The binder covers a strongly basic surface of a thermonuclease family protein from uncultured Roseibium sp., where arginines and lysines on strands, loops and a helix surround a few nonpolar side chains. The structures and outcomes described here are all computed, and none has been measured.

Target sequence: MWTTEPVRVDRKNQKLPRAPDRRLSEPFPDHIYIPKSVRVSDSATFQVDDDIFRLAFLDPVPPQKVCKTVEGRRWSCGLRARTNLRAMIAGKQIKCRHTGQTEQGVRLVNCEVHFGATLAEDLLRSGSAIIKPDAPAELTKAATVGVETRAGIWGDAEFLNANAGGGP

Starting binder sequence: NKKKKLIEKFVKLLIAAGFSEEEAEDIYKDLMEFYEEEEDISEKEFINFLLNLFKLLMKDKNKDKGEEVDEEVIEYIFKKYIVN

In silico complex, binder last:
């Protein structure tokens, strides 16, 4: 069960160049309780009741994706990416901000998991999702960590070379 | 129940298709966790998931051997072993 309320947010960063604490207006004002039985269809998409949510600026790892270690062992990296998202949200109350909606009615969200960390950042850092080109800088930084540490999907050398430009 | 039995058949299919026991064990664990977490997935959706996973696994394995296997043959083998 979760509640969404209309949020009127003044962009106070224009009036205050640097606010040490965020003002009473929270960046993640929508509190969503995620049941333990939450349906997570892929590493960026989950459903609570009739509402389908997708993490903004991410493409999911397809759940059927297969990765290969440097030793040639195959593993279901898509299922593990999905499990990572589920482990982060199932049975928890998460704080989100709705940022838009797709034409199919999927709600685009950005969600906080812990102080200073969002779901999207943690997924990117662990190589469990793919960043979109128009993502903001903090997501780009998290994605770079995932690539540089060969996390998750980036541990597959063929995938890394094809998608991260391991050298022209 | 029915989906768990499908996973067990799928793992046996992987072994019969020449995947290592280590690979099959890892995939089994991931599928069991997926099944336990996705109580609402229909049997039809789950079978289709397994089929697509099998196709990708076979494609990678055949590429390593320099072999081409028609996707229709892979699909036939899966359906004969899993759905039947």
């Amino acid at each position: 069960m979760w509640t969404t309320e209309p949020v009127r947010v003044d962009r106070k960063n224009q009036k205050l160049p640097r606010a040490p604490d965020r003002r009473l207006s929270e960046p993640f004002p929508d509190h969503i309780y995620i049941p333990k039985s939450v349906r997570v269809s892929d590493s960026a998409t989950f459903q609570v009741d009739d509402d389908i949510f997708r993490l903004a600026f991410l493409d999911p790892v397809p759940p059927q994706k297969v990765c290969k270690t440097v030793e040639g062992r195959r593993w279901s990296c898509g299922l593990r990416a999905r499990t990572n998202l589920r482990a982060m949200i199932a049975g928890k109350q998460i704080k989100c901000r709705h940022t838009g909606q797709t034409e199919q009615g999927v709600r685009l969200v950005n969600c906080e998991v812990h102080f200073g960390a969002t779901l999207a950042e943690d997924l990117l850092r662990s190589g469990s999702a793919i960043i979109k080109p128009d993502a903001p800088a903090e997501l780009t930084k998290a994605a770079t960590v995932g690539v540089e540490t060969r996390a998750g999907i980036w541990g597959d050398a063929e995938f890394l070379n094809a998608n991260a430009g391991g050298g022209p | 129940n029915k989906k768990k039995k499908l996973i067990e058949k799928f793992v046996k299919l992987l072994i019969a298709a020449g995947f290592s026991e280590e690979e099959a064990e890892d995939i089994y664990k991931d599928l069991m966790e997926f099944y336990e977490e996705e109580e609402d997935i229909s049997e039809k959706e789950f079978i289709n998931f397994l089929l697509n996973l099998f196709k990708l696994l076979m494609k990678d394995k055949n590429k390593d051997k320099g072999e081409e296997v028609d996707e229709e043959v892979i699909e036939y083998i899966f359906k004969k072993y899993i759905v039947n």

The 84-residue minibinder meets this surface mainly through its second and third helices. On helix 2, E22, E23, D26, D30 and E37 form salt bridges with the target's R73, R74, R80, R82 and R86, while L31 and F34 rest against the target's L79. On helix 3, F49 lies across the target's P63, Q64 and L79, and D60 and D64 pair with its K68 and R74. Each variant introduces mutations into the current lead, initially the starting design, and is compared with it.

Once D30Q/L31F is made, the binder is predicted to grip the target far more loosely. In the lead, D30 hydrogen-bonds to the target's S76 and pairs with its R80, while L31 touches its L79. Glutamine removes the charge and phenylalanine adds bulk beside it. Either could be disruptive, but the variant cannot be placed reliably on the target, so its contacts offer no explanation.

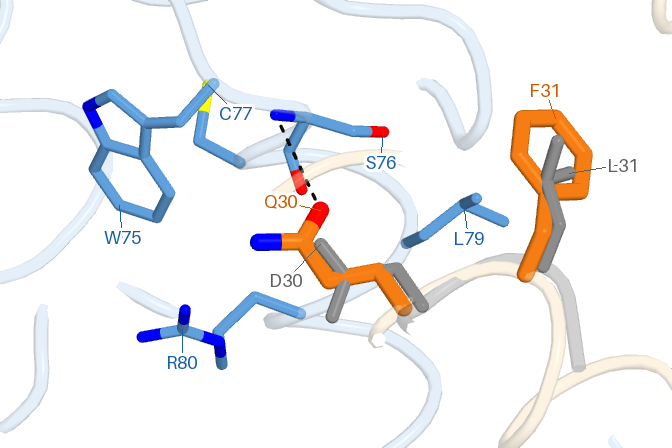
D30Q/L31F beside the target's S76, L79 and R80, with old side chains in gray, new ones in orange and target residues in blue. Each close-up shows one of several predicted models, with close polar atoms joined by dashes; only those that persist from model to model count as bonds in the text.

The F34Y/N52A variant's modelled hold is much firmer, and it becomes the current lead. Y34 lies against the target's L79 and R82, as phenylalanine does, and A52 keeps asparagine's contact with the target's Q64. Tyrosine may suit a partly polar site, and alanine generally stabilizes helices better than asparagine, but the unchanged partners leave the source of the gain unclear.

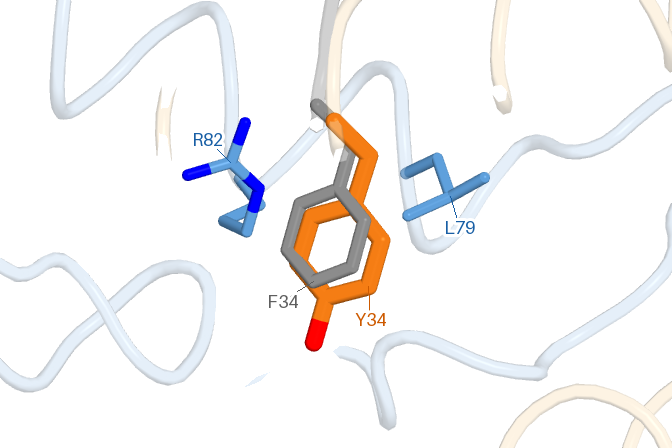
F34Y with the target's L79 and R82.

With E22M/L31M, the predicted interaction suffers badly. M22 still touches the target's R73 but cannot form glutamate's salt bridge, and M31 retains the contact with the target's L79. Elsewhere, the binder's E38 loses a hydrogen bond to the backbone of the target's V40. The missing charge is a plausible cause, although the longer side chain at 31 may also fit poorly.

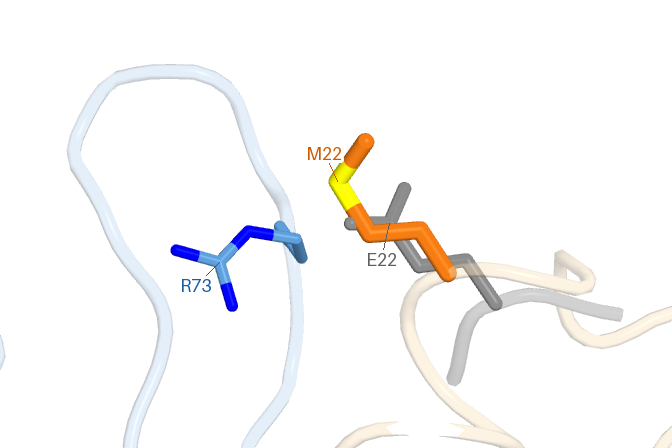
E22M with the target's R73.

Y34L/E37D underperforms the current lead by a wide margin in the predictions. L34 keeps the target's L79 and R82 as partners, while the shorter D37 trades a salt bridge with the target's R82 for one with its R86. The binder's Y35 gains a hydrogen bond to that R82, but E23, E38 and L57 each lose a contact. Preserving nonpolar character and charge appears insufficient when both side chains shrink.

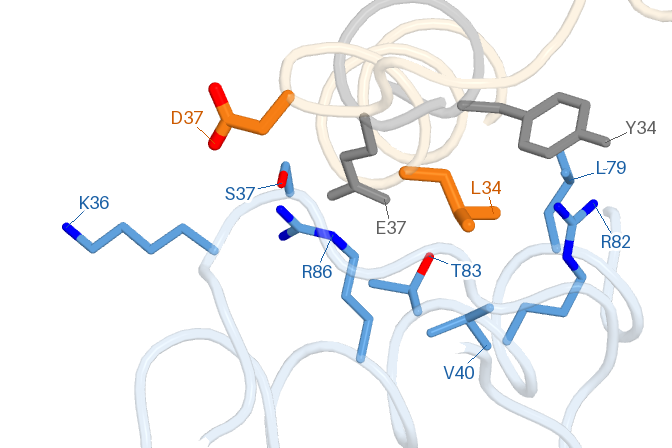
Y34L/E37D among target residues including L79, R82, T83 and R86.

Computationally, E38T/S42T binds more favorably than the current lead and replaces it. In the loop after helix 2, T38 stays against the target's R39 but gives up glutamate's bonds to the target's R82 and V40 backbone. The binder's D40 now forms a salt bridge with that R39, and position 42 has no persistent contact before or after. The new pairing may outweigh the losses, though neither mutation is tested alone.

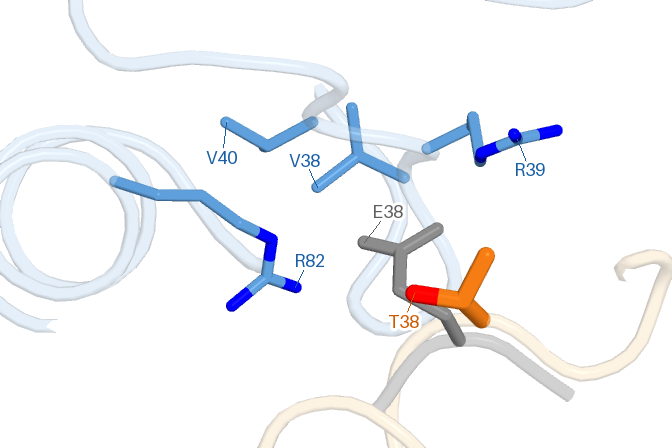
E38T with the target's V38, R39, V40 and R82.

After L56H/D60E, the binder is expected to grip about as tightly as before, so the lead stands. Histidine takes over leucine's contacts with the target's Q64 and V66. E60 rests against the target's V66 and R74 without aspartate's salt bridges to K68 and R74, and remains near the target's like-charged E158. The binder's L53 gains a contact and L57 loses one. The salt bridges at 60 thus seem dispensable.

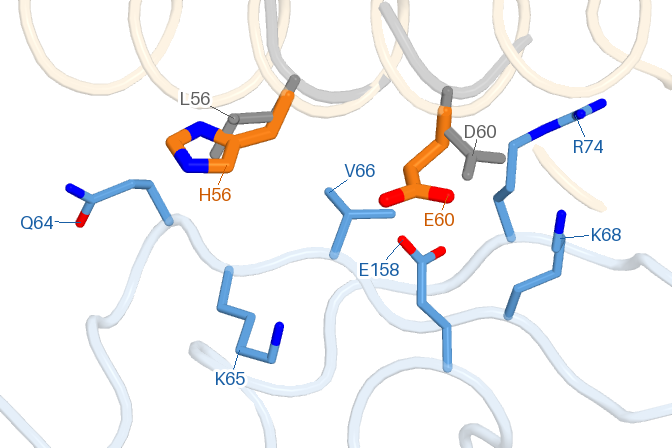
L56H/D60E with the target's Q64, V66, K68, R74 and E158.

Judged against the current lead, the predicted hold of F49Y/K61E is far looser. Y49 keeps the ring's contacts with the target's P63, Q64 and L79 and adds a hydrogen bond to the P63 backbone. E61 forms a salt bridge with the target's R74, which lysine merely touches. However, the binder's D60 and L57 lose interactions with that arginine, and E23 loses one with the target's R73. The new bonds may come at the cost of the surrounding fit.

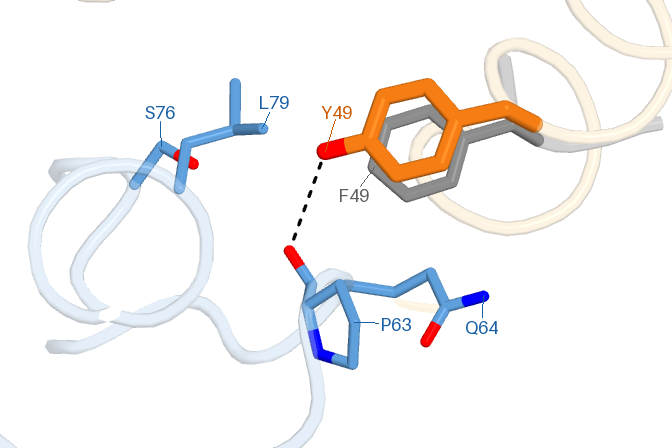
F49Y with the target's P63, Q64, S76 and L79.

The modelled interaction of E33R/E37Y with the target suffers greatly. Where glutamate only grazes the target's T83, R33 settles against it and hydrogen-bonds to the target's N84. Y37 contacts the target's R86, including through a backbone hydrogen bond, but the salt bridges to R82 and R86 are gone, as is the binder's T38 contact with the target's R39. Removing acids and adding a positive charge probably suits this arginine-rich helix poorly.

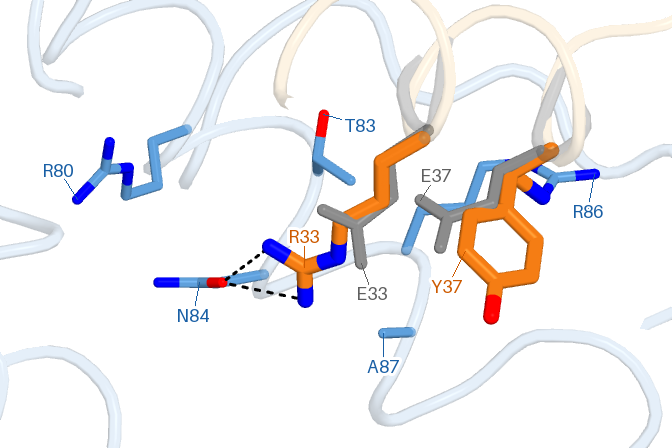
E33R/E37Y near the target's T83, N84 and R86, with the old binder superposed on the new pose.

L31V/D60S outperforms the current lead in predicted binding and is carried forward. The smaller V31 only brushes the target's L79. S60 replaces aspartate's salt bridges to the target's K68 and R74 with hydrogen bonds to R74, one involving backbone, while the binder's L57 and K61 lose contact with that arginine. Serine also ends the like-charge encounter with the target's E158, which both aspartate and glutamate experience, and this relief may contribute.

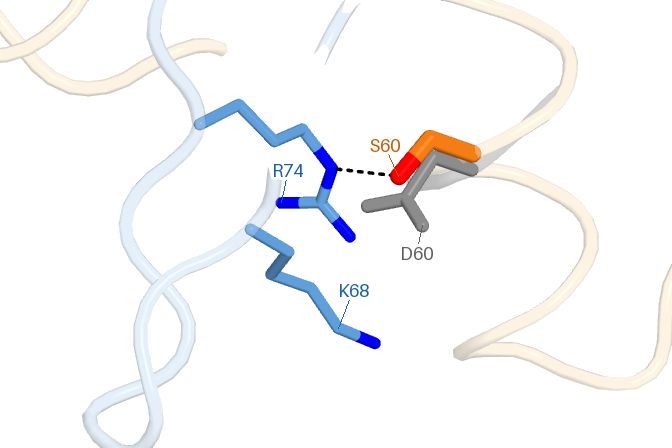
D60S with the target's K68 and R74.

In the computation, T38G/F49A binds much less favorably. A49 has no lasting contact where phenylalanine spans the target's P63, Q64 and L79, and G38 leaves the target's R39, retaining only a glancing contact with its R86. The binder shifts on the surface, and its E37 loses the salt bridges to the target's R82 and R86. The ring may anchor the pose, though glycine could also loosen the loop.

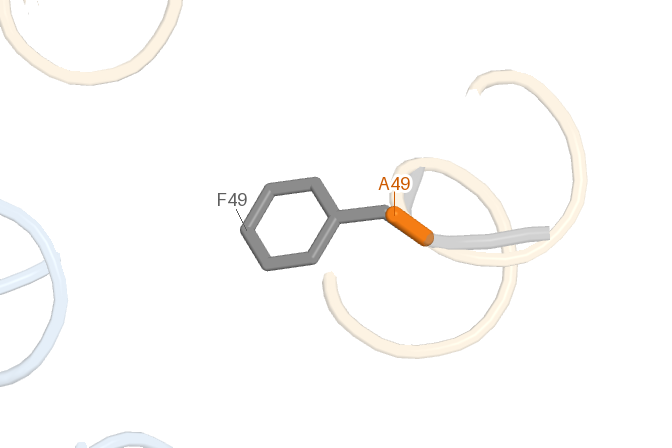
F49A, with the old binder superposed on the new pose and no target residue near enough to be drawn.

With D26S/D40E in place, the predicted grip is about as tight as that of the current lead, which is retained. S26 exchanges a salt bridge with the target's R73 for a hydrogen bond to its R80. E40 preserves aspartate's contact and salt bridge with the target's R39, although the binder's T38 no longer touches that residue. Position 26 appears able to do without its charge, and either acid seems to serve at 40.

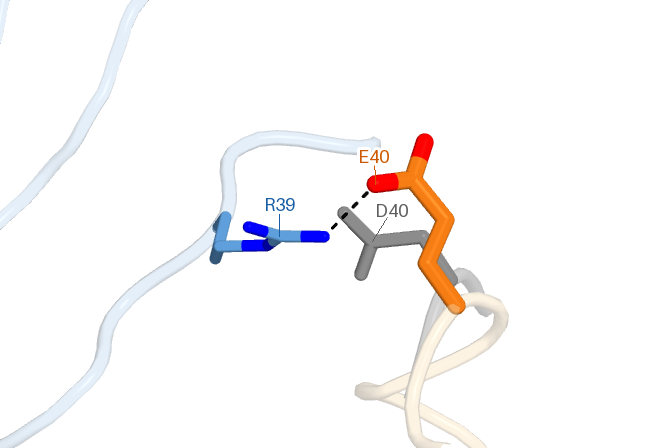
D40E with the target's R39.

The modelled hold of V31L/E33Q is neither firmer nor looser, and the mutations are not kept. Leucine restores fuller contact with the target's L79, while Q33, like glutamate, only skims the target's T83. Since leucine returns without evident cost, the earlier gain from L31V/D60S more probably comes from serine, although the accompanying E33Q prevents a clean separation.

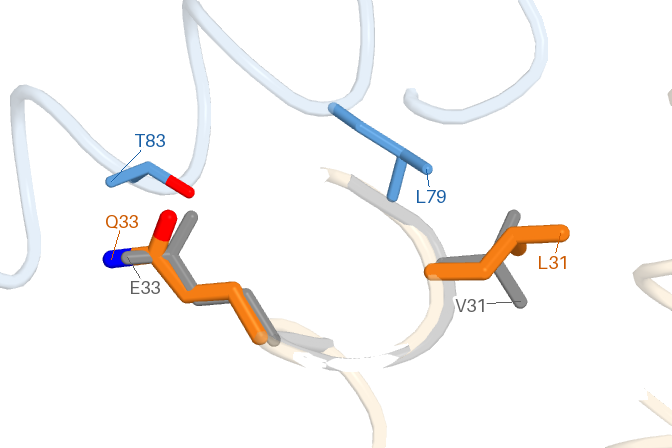
V31L/E33Q with the target's L79 and T83.

For E23I/E33A, the predicted interaction suffers severely. E23 lies against the target's R73 and engages its R74 through both a salt bridge and a hydrogen bond to the backbone. Isoleucine can make neither bond and scarcely reaches these arginines. A33 is peripheral, grazing the target's R82 instead of T83. Because position 33 makes little contact and accepts glutamine, the loss at 23 is the likelier cause.

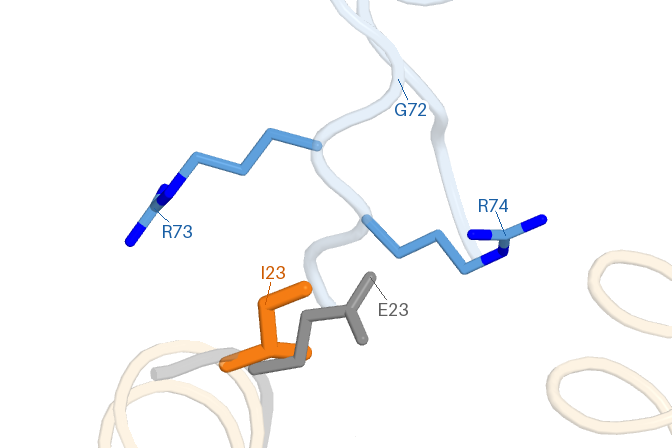
E23I with the target's G72, R73 and R74.

L57M/K63E matches the current lead in the predictions and does not displace it. M57 keeps leucine's contact with the target's V66 and also reaches its R74, and the binder's I27 gains contacts with the target's W75 and S76. Meanwhile, E63 turns a salt bridge with the target's E158 into a meeting of like charges. Added packing may offset the repulsion, or both changes may matter little.

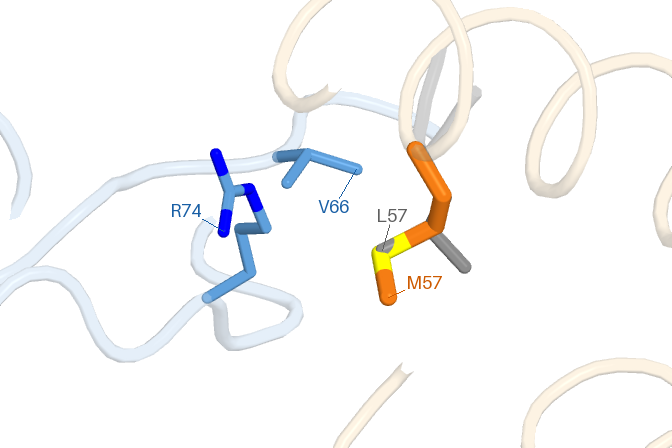
L57M with the target's V66 and R74.

Computed binding of F49I/L57M compares very unfavorably with the current lead. M57 again touches the target's V66 and R74, but I49 maintains none of phenylalanine's contacts with the target's P63, Q64 and L79. As methionine is tolerated in the preceding variant, suspicion falls on F49I. A branched aliphatic side chain apparently lacks the reach and flat face that this patch requires.

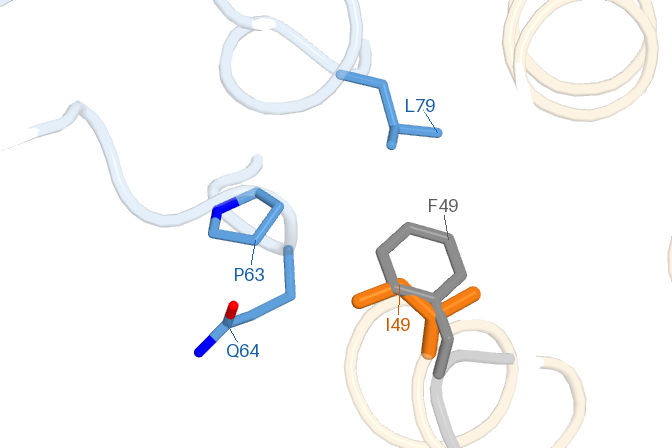
F49I with the target's P63, Q64 and L79.

Once E37G/L53A is introduced, the binder is expected to grip far more weakly. G37 forfeits the salt bridges to the target's R82 and R86, and A53 keeps only a faint contact with the target's Q64, where leucine sits firmly. The binder's E33 picks up a salt bridge to that R86, while D30 loses packing against the target's R80. This substitute pairing seems inadequate, and glycine may additionally destabilize helix 2.

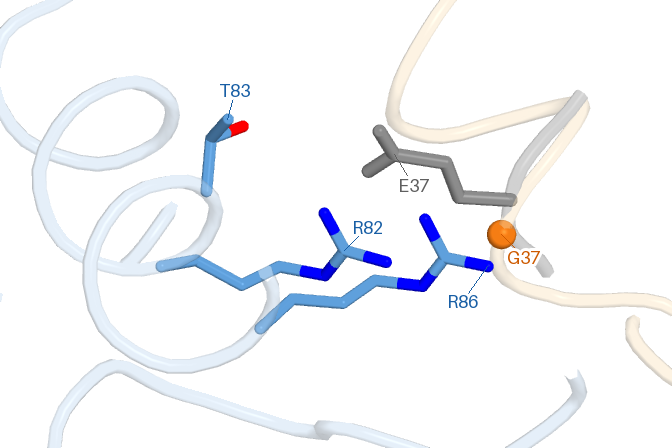
E37G with the target's R82, T83 and R86.

Relative to the current lead, E23D/E37L has a much looser predicted hold. D23 keeps the hydrogen bond to the backbone of the target's R74, but its salt bridge moves from R74 to R73. L37 abandons the target's R82 and R86 for its A87, and the binder's D30, T38 and D40 also lose packing contacts. The damage fits the other replacements of E37, although the shorter acid at 23 may share responsibility.

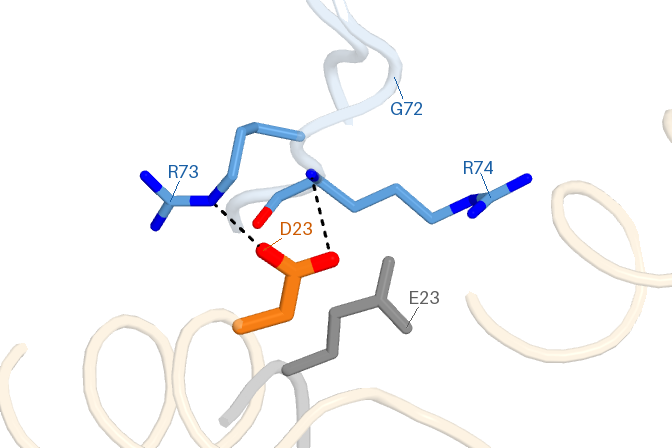
E23D with the target's G72, R73 and R74.

The best design overall combines F34Y/N52A, E38T/S42T and L31V/D60S. It has a confidently modelled interface and is predicted to bind far better than the starting design.

Final binder sequence: NKKKKLIEKFVKLLIAAGFSEEEAEDIYKDVMEYYEETEDITEKEFINFLLALFKLLMKSKNKDKGEEVDEEVIEYIFKKYIVN

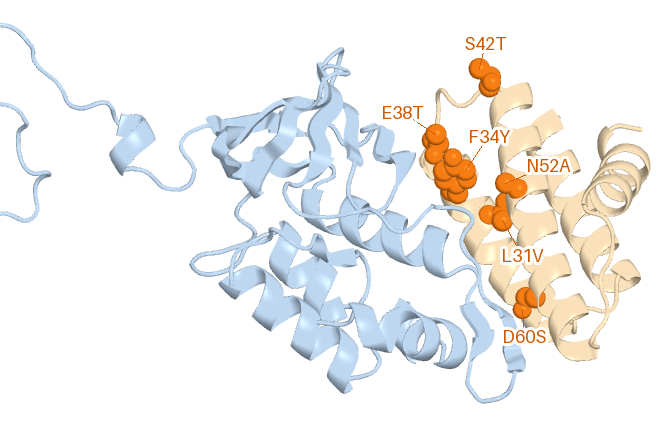
The final complex, with the target in pale blue, the binder in pale orange and side chains that differ from the start as orange spheres.

Against this target, the predictions favor well-placed acids along helix 2: E23 for the target's R73 and R74, D30 for its S76 and R80, and E37 for its R82 and R86. Every variant that replaces one of these fares much worse, even with aspartate in place of glutamate, though each carries a second mutation. Around the target's L79, the favored arrangement is phenylalanine at binder position 49, tyrosine at 34 and valine or leucine at 31. Alanine at 52, threonines at 38 and 42, and an acid at 40 facing the target's R39 complete the preferred pattern.

More negative charge is not always favored. At binder position 60, near the target's E158, the preferred design uses a small neutral hydrogen-bonding residue, and positions 26, 33, 56, 57 and 63 tolerate some variation. The predictions argue against shortening or neutralizing the central acids, removing the ring at 49, enlarging position 31 beyond leucine, and adding polar bonds at the expense of contacts already in place.